Minibinder design against a bacterial GIY-YIG domain-containing protein

A leucine in the first turn of a helix, just after an aspartate and a proline, was the most distinctive residue of this site on a bacterial GIY-YIG domain-containing protein. The binder was a minibinder of 81 residues. Nothing was measured in the lab: all structures and outcomes were computed.

Target: MTGFNYYVYILTNKRNTVLYIGITNNLSRRIEEHLLVSTNDFVRKYNLIKLIYVETFTDPLTAITREKEIKGWTRKKKEELINKTNPEWNDLIKSI

Starting binder: MSNKKKKKKLKILFPNPVFSEKEKKRSRAKLIKIAKKYKSQKEYISSLKKDYDFPKEVWDYIYVEAREYFDGKGKFYYEEQ

This is the structural model for those sequences.
């Protein structure tokens, strides 16, 4: 009914050593903000410019719940999720 | 933007978990458990706003959807009955 899609996404640095879990209703705008003028201190501090995972939702509360769930996982579990669809950890920015 | 129409296909290009009815109920139960920690709908929504940056239209929608967990006075009423 809202007409919006909601995205839970994962950013990483070039060396794949730091993960950031984010959520937005406008993925392209949010990624552009991270690349050009980051307002998130963590993303800026670790230069998290590679988009490696995206999930799409039509309900914001479901997306929020999922984002909180993923944030609470161990690194290994986050990697297992990423590896199911992007085992080479390619940057997905070109696809958006 | 050479790929203007690709946004129409985001679900096809990116993993999109298929939520069964059981998984939807599980997600809702988690939301209720979290919501129970708050004295009112207003306090619950305010807590979400600390962590999430959505436009007003999205917050209006979230407010209406979360109302199911709270009575008409904005207080939580989902007791396990």
């Amino acid at each position: 009914m809202t007409g919006f899609n909601y995205y839970v996404y994962i950013l990483t640095n070039k060396r794949n050593t730091v993960l950031y879990i984010g959520i937005t209703n406008n993925l392209s705008r949010r990624i552009e903000e991270h690349l050009l003028v980051s307002t998130n201190d963590f993303v800026r501090k670790y230069n998290l410019i590679k988009l490696i995972y995206v999930e799409t939702f039509t309900d914001p509360l479901t997306a929020i719940t999922r984002e909180k769930e993923i944030k609470g996982w161990t690194r290994k579990k986050k990697e297992e999720l990423i590896n199911k669809t992007n085992p080479e950890w390619n940057d997905l920015i070109k696809s958006i | 933007m050479s790929n203007k129409k690709k946004k129409k296909k985001l679900k096809i290009l990116f993993p999109n978990p298929v939520f069964s009815e059981k998984e939807k109920k599980r997600s809702r139960a988690k939301l209720i458990k979290i919501a129970k920690k708050y004295k009112s709908q207003k306090e619950y929504i305010s807590s979400l706003k600390k962590d999430y940056d959505f436009p007003k239209e999205v917050w209006d929608y979230i407010y209406v959807e979360a109302r199911e967990y709270f009575d008409g006075k904005g207080k939580f009423y989902y007791e396990e009955q």

Every swap was made in the binder, starting from the running best.

Design 1. Glutamate in place of Lys6, phenylalanine in place of Leu31, valine in place of Leu48 and tryptophan in place of Phe54 appeared to impair predicted binding. Neither this design nor the start could be placed reliably on the target, so there were no contacts to explain the difference.

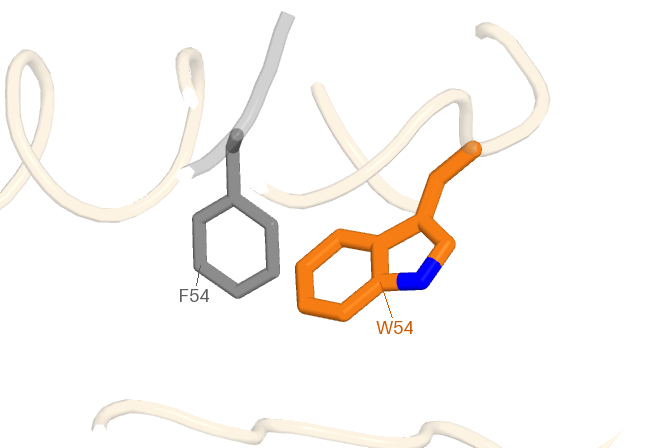
Tryptophan in place of Phe54, overlaid, with the old side chain gray and the new one orange; target residues, blue in close-ups, are too distant to appear. In every panel, a dashed line is a polar contact in that particular model; some don't hold up in repeat predictions, and the text doesn't count them.

Design 2. Alanine in place of Asn16 and isoleucine in place of Leu31 vs. the running best: predicted stronger. A credible pose emerged, with Ile31, on the binder's second helix, against the target's Leu61 and Thr65, a surface suited to a branched hydrocarbon. Ala16, in a loop, made no lasting contact. Neither swap could be credited alone, and both were carried forward.

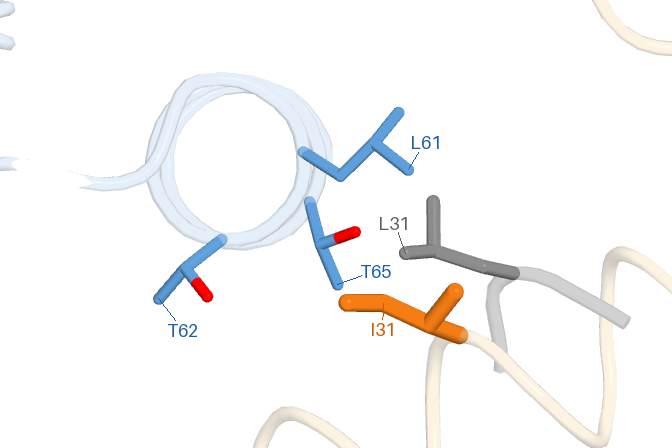
Isoleucine in place of Leu31, with target Leu61, Thr62 and Thr65.

Design 3. Isoleucine in place of Glu57 rendered the binder far less potent in the prediction. The glutamate, on the fourth helix, had only grazed the target's Phe4, yet without it the pose became uncertain. So light a contact did not explain the loss.

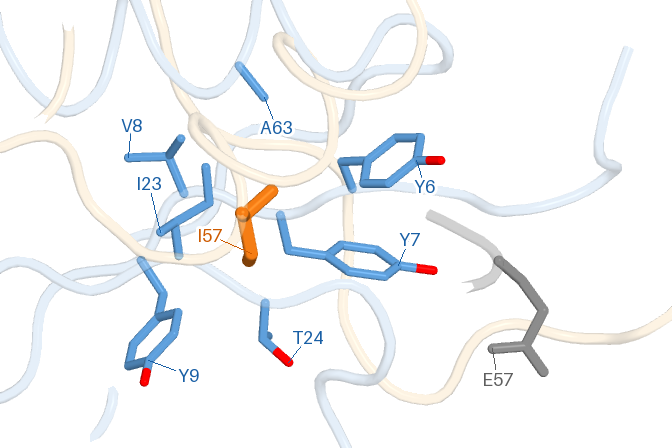
Isoleucine in place of Glu57, overlaid on the earlier pose, with target residues including Tyr6, Tyr7 and Ile23.

Design 4. With leucine in place of Ile31 and isoleucine in place of Tyr69, the modelled association seemed to hold. Leucine covered the target's Leu61 and Thr65 as isoleucine had, and position 69 still just brushed Leu61. Binder Arg28 gained a salt bridge to target Asp59. Either isomer apparently fitted position 31, and the running best was unchanged.

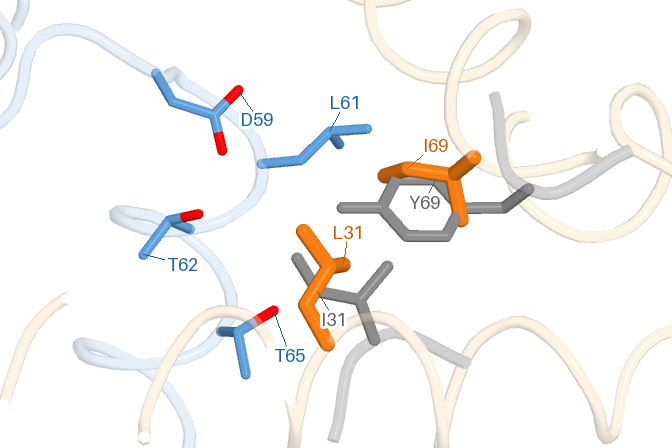
Leucine in place of Ile31 and isoleucine in place of Tyr69, with target Asp59, Leu61, Thr62 and Thr65.

Design 5. The binder bearing histidine in place of Tyr52 was predicted to stick far worse than the running best. From its loop, the tyrosine had lain against the target's Ile23, Ile64, Glu67 and Lys68 and hydrogen-bonded to Glu67. No reliable pose remained, probably because the shorter, more polar histidine could neither cover that surface nor reach the glutamate.

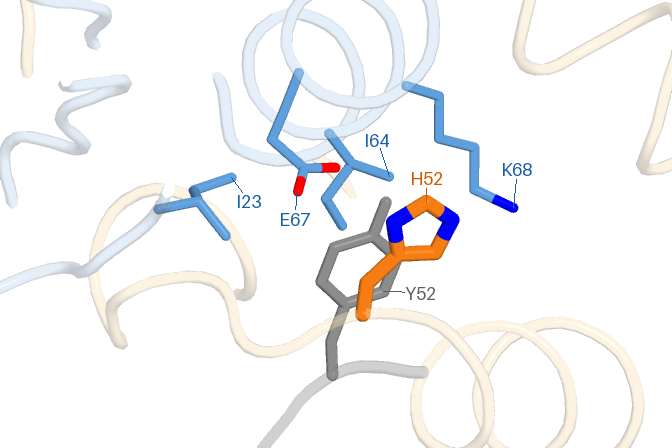
Histidine in place of Tyr52, overlaid on the earlier pose, with target Ile23, Ile64, Glu67 and Lys68.

Design 6. The variant with lysine in place of Leu10, leucine in place of Ile12, lysine in place of Glu57 and aspartate in place of Glu65 lost predicted affinity. Its placement was uncertain. On the first helix, Leu10 had touched the target's Ile93, and Ile12 the target's Leu27, Ile31 and Leu51. A charge among these nonpolar contacts may have hurt, though the other swaps were suspects too.

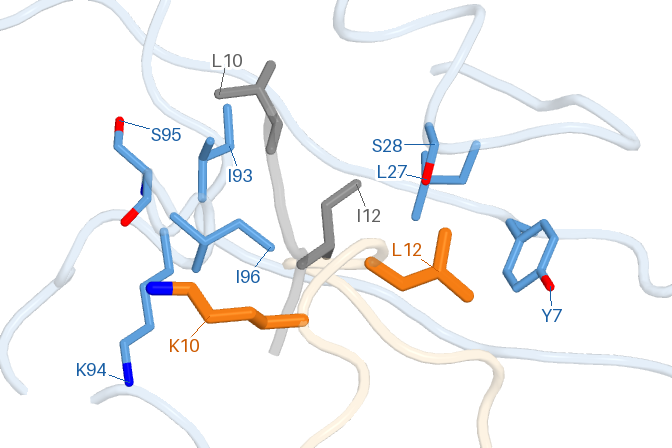
Lysine in place of Leu10 and leucine in place of Ile12, overlaid on the earlier pose, with target residues including Leu27 and Ile93.

Design 7. Methionine in place of Ile34 appeared to improve predicted binding. The isoleucine, on the second helix, had made no consistent contact, whereas methionine reached the target's Thr65 and Lys68. Its longer, flexible chain probably suited the hydrocarbon stem of the lysine. The first helix also rearranged its contacts: Leu10 left target Ile93 for Leu27 and Ile96, and two backbone hydrogen bonds to the target's C-terminus were lost. Nearby, the backbone of binder Phe14 gained one to target Thr56. This became the running best.

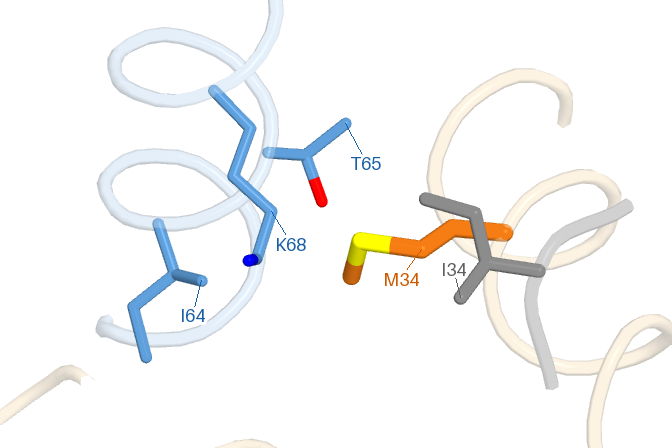
Methionine in place of Ile34, with target Ile64, Thr65 and Lys68.

Design 8. Arginine in place of Glu65 vs. the running best: predicted equivalent. The glutamate, on the fourth helix, had rested on the target's Leu61, close to the like charge of Asp59. Arginine removed that repulsion but only skimmed both residues. The binder's Lys6 and Lys7 gained hydrogen bonds, while its Lys30 lost a salt bridge to target Glu69. Gains and losses may have cancelled, and the swap was not kept.

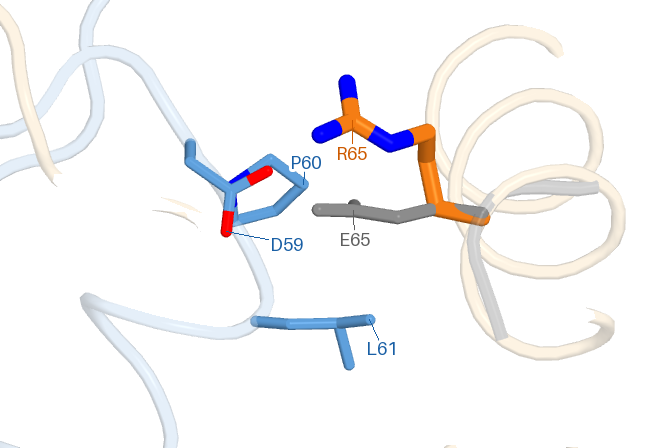
Arginine in place of Glu65, with target Asp59, Pro60 and Leu61.

Design 9. Arginine in place of both Lys7 and Lys9, glutamine in place of Ser27 and serine in place of Glu65 rendered the binder more potent in the prediction. Arg7 found the target's Phe4, Arg9 touched target Ile96 less than lysine had, and Gln27, like serine, grazed target Thr62. Ser65 removed the negative charge beside target Asp59, which now hydrogen-bonded to binder Tyr61. Binder Phe76 also settled on target Leu61. All four swaps were carried forward, their separate shares unknown.

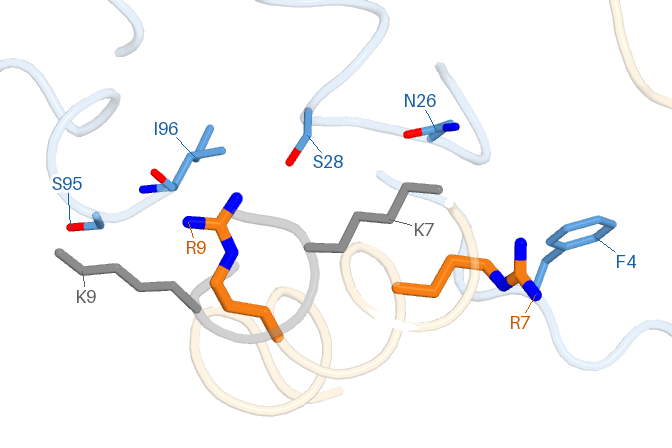
Arginine in place of Lys7 and Lys9, with target residues including Phe4 and Ile96.

Design 10. With proline in place of Lys75, the modelled association seemed to deteriorate. Neither residue held a contact from this loop. Elsewhere, binder Pro17 replaced Phe19 on target Phe57, Pro55 left target Phe4, and Val58 left target Pro60. Proline restricts the backbone, so its effect may have been indirect.

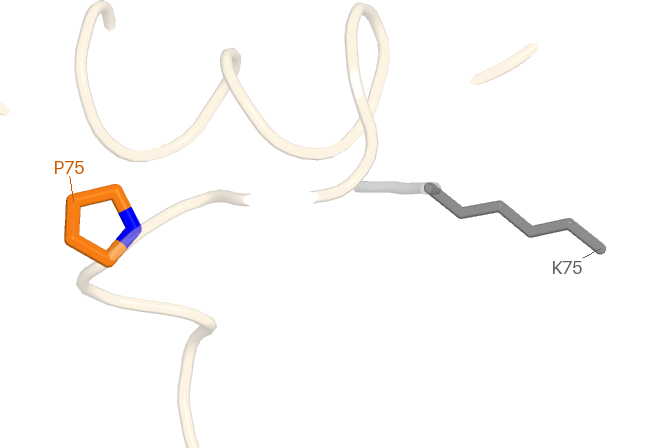
Proline in place of Lys75, overlaid, with no target residue near enough to draw.

Design 11. The binder bearing aspartate in place of Leu10, glutamine in place of Met34, methionine in place of Asp51 and isoleucine in place of Glu79 was predicted to stick far worse than the running best. Asp10 kept the target's Tyr7 but lost Ile96, and Ile79 lost the glutamate's contact with target Asp59. Gln34 scarcely met target Lys68, while Met51 traded a salt bridge with that lysine for plain packing. Polar groups at nonpolar contacts and the missing ion pair could all have contributed.

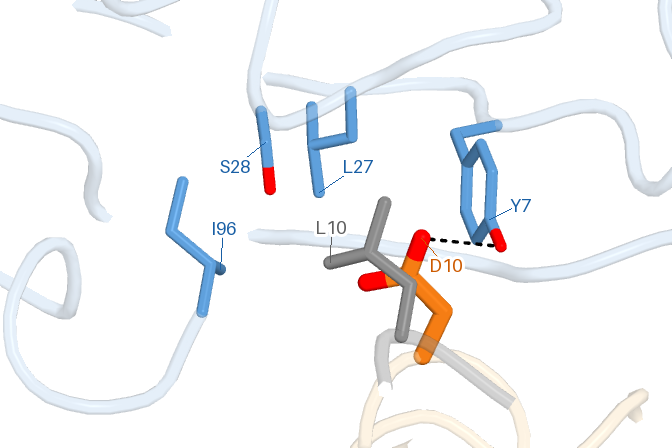
Aspartate in place of Leu10, with target Tyr7, Leu27, Ser28 and Ile96.

Design 12. The variant with tyrosine in place of Phe76 and glycine in place of Tyr78 lost predicted affinity. Tyr76 gave up the phenylalanine's contact with target Leu61, and binder Tyr61 lost its hydrogen bond to target Asp59. Position 78 had no stable contact either way. The added hydroxyl may have suited the leucine poorly, or glycine may have loosened the loop.

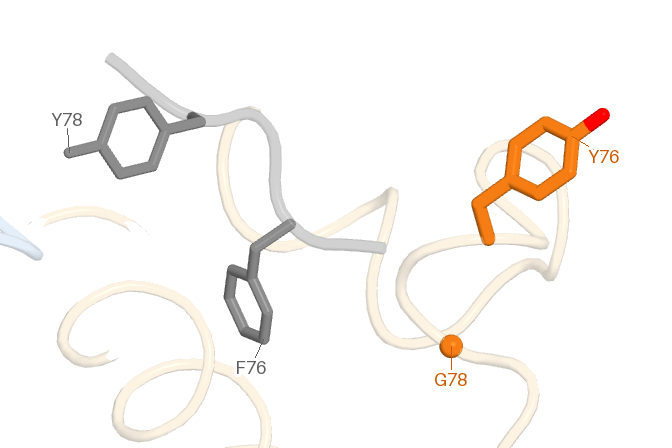
Tyrosine in place of Phe76 and glycine in place of Tyr78, overlaid, with no target residue near enough to draw.

Design 13. Histidine in place of Phe14, glutamate in place of Ala16 and phenylalanine in place of both Ile62 and Gln81 appeared to impair predicted binding severely. No dependable pose was found. Phe14 had lain against the target's Val54, Ser95 and Ile96, Ala16 had brushed Thr56, and Ile62 had covered Pro60 and Leu61. Gln81 had hydrogen-bonded to the target backbone at Thr56 and Thr58, which a phenylalanine side chain cannot do. No single swap could be blamed.

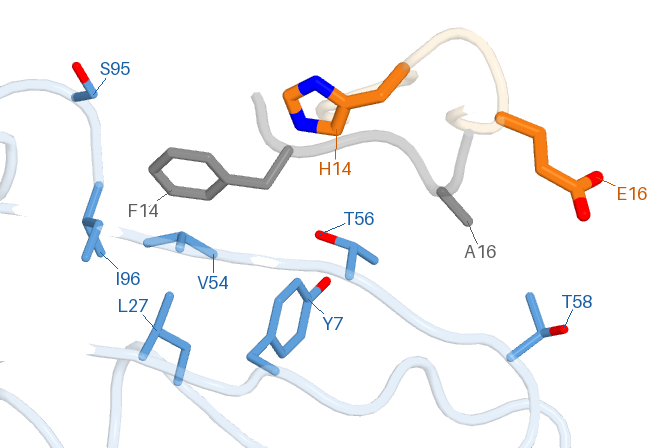
Histidine in place of Phe14 and glutamate in place of Ala16, overlaid on the earlier pose, with target residues including Val54, Thr56 and Ile96.

Design 14. Isoleucine in place of Phe54 and lysine in place of Glu80 vs. the running best: predicted far weaker. The pose became unreliable. Phe54, in the same loop as Tyr52, had spanned the target's Ile23, Thr24, Asn25 and Ile64, while Glu80 had no persistent partner. Losing the broad ring was the likelier cause, although it was not tested alone.

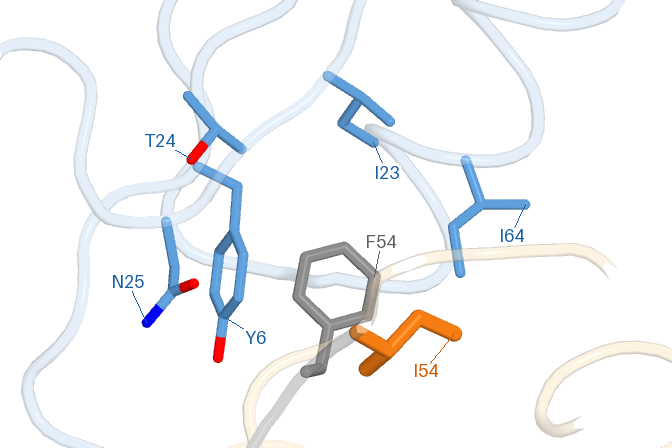
Isoleucine in place of Phe54, overlaid on the earlier pose, with target Tyr6, Ile23, Thr24, Asn25 and Ile64.

Design 15. Serine in place of Gln27 rendered the binder less potent in the prediction. This reversal on the second helix suggested that glutamine had helped in design 9. The contacts did not show why, since a faint touch on target Thr62 merely became one on Thr65.

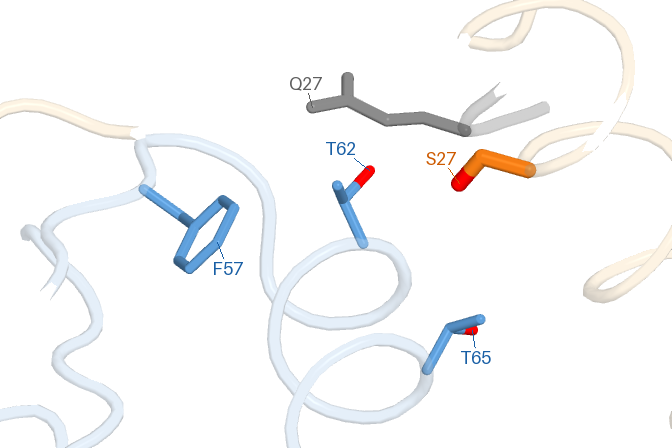
Serine in place of Gln27, with target Phe57, Thr62 and Thr65.

Design 16. With tyrosine in place of Arg7, leucine in place of Arg9, threonine in place of Leu13 and valine in place of Tyr61, the modelled association seemed to deteriorate. The pose shifted. Tyr7 left the target's Phe4 for Leu35, Leu36, Ile93 and Ser95, Leu9 met target Leu27, and Thr13 grazed target Leu92. Val61 still touched target Pro60 but lost the hydrogen bond to Asp59. Binder Leu10 and Phe14 lost contacts too, so the new nonpolar packing apparently did not repay what it displaced.

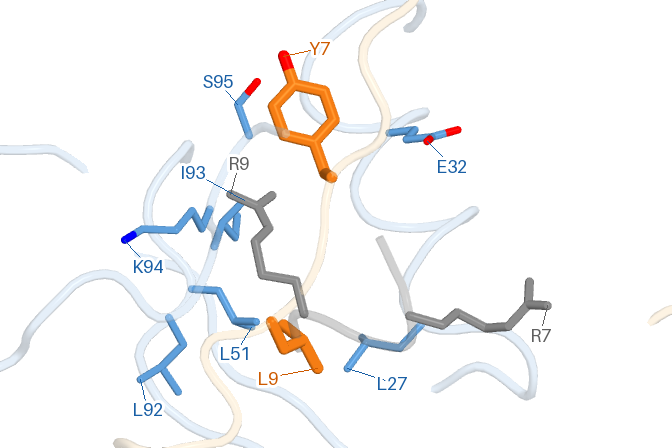
Tyrosine in place of Arg7 and leucine in place of Arg9, overlaid, with target residues including Leu27, Ile93 and Ser95.

Design 17. The binder bearing glutamate in place of Lys5, arginine in place of Lys6, phenylalanine in place of Tyr44 and glutamine in place of Ser65 was predicted to stick better than the running best. Position 5 remained without a partner, while Arg6 pressed more closely on target Ser28. Phe44, on the third helix, and Gln65 both packed against target Leu61, which their predecessors had only skimmed. Gln65 also hydrogen-bonded to target Asp59 as binder Tyr61 let go of it. Fuller cover of the leucine plausibly helped, and all four swaps were kept.

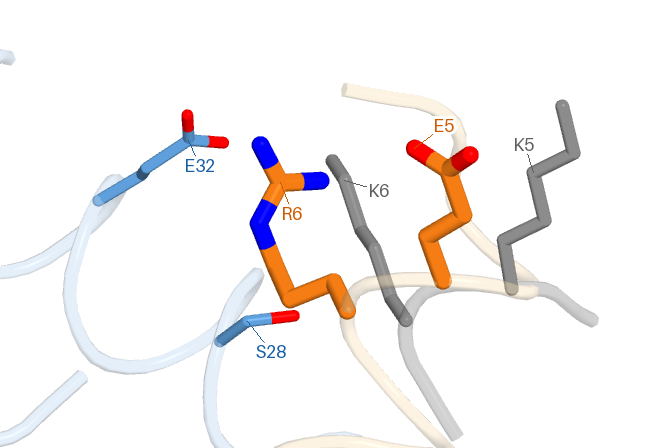
Arginine in place of Lys6 and glutamate in place of Lys5, with target Ser28 and Glu32.

Design 17 was the overall best, combining its swaps with those retained from designs 2, 7 and 9. It had a confident modelled interface and was predicted to bind far better than the start.

Final binder: MSNKERRKRLKILFPAPVFSEKEKKRQRAKIIKMAKKYKSQKEFISSLKKDYDFPKEVWDYIYVQAREYFDGKGKFYYEEQ

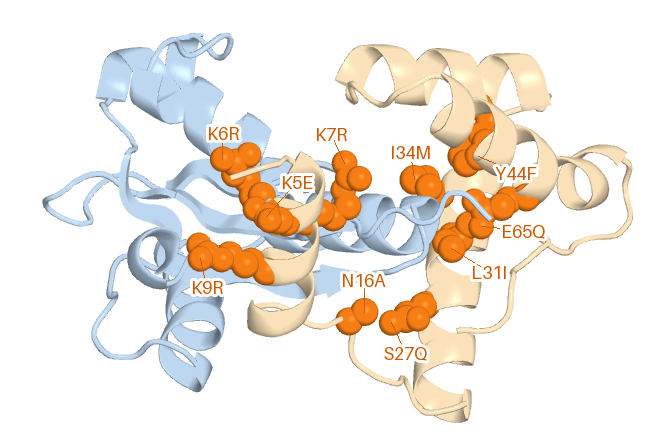
The final complex, with the target pale blue, the binder pale orange and side chains that differ from the start as orange spheres.

The predictions favored nonpolar cover for the target's Pro60, Leu61, Ile64 and Thr65, supplied by an aliphatic residue at binder position 31, methionine at 34, Ile62, and phenylalanines at 44 and 76. They favored aromatic rings at 52 and 54 over target Ile23 and Ile64, with the Tyr52 hydroxyl available to target Glu67. Binder Leu10 and Phe14 formed another nonpolar patch around target Leu27, Val54 and Ile96. Among polar contacts, the best model paired binder Asp51 with target Lys68, Lys30 with target Glu69, and a neutral glutamine at 65 with target Asp59. The clearest support from single swaps was for Met34, Tyr52, Glu57 and Gln27, the last two for unexplained reasons. The predictions argued against proline at 75 and, less firmly because other swaps came with them, against a charge at 10 or the loss of phenylalanine at 14, 54 or 76.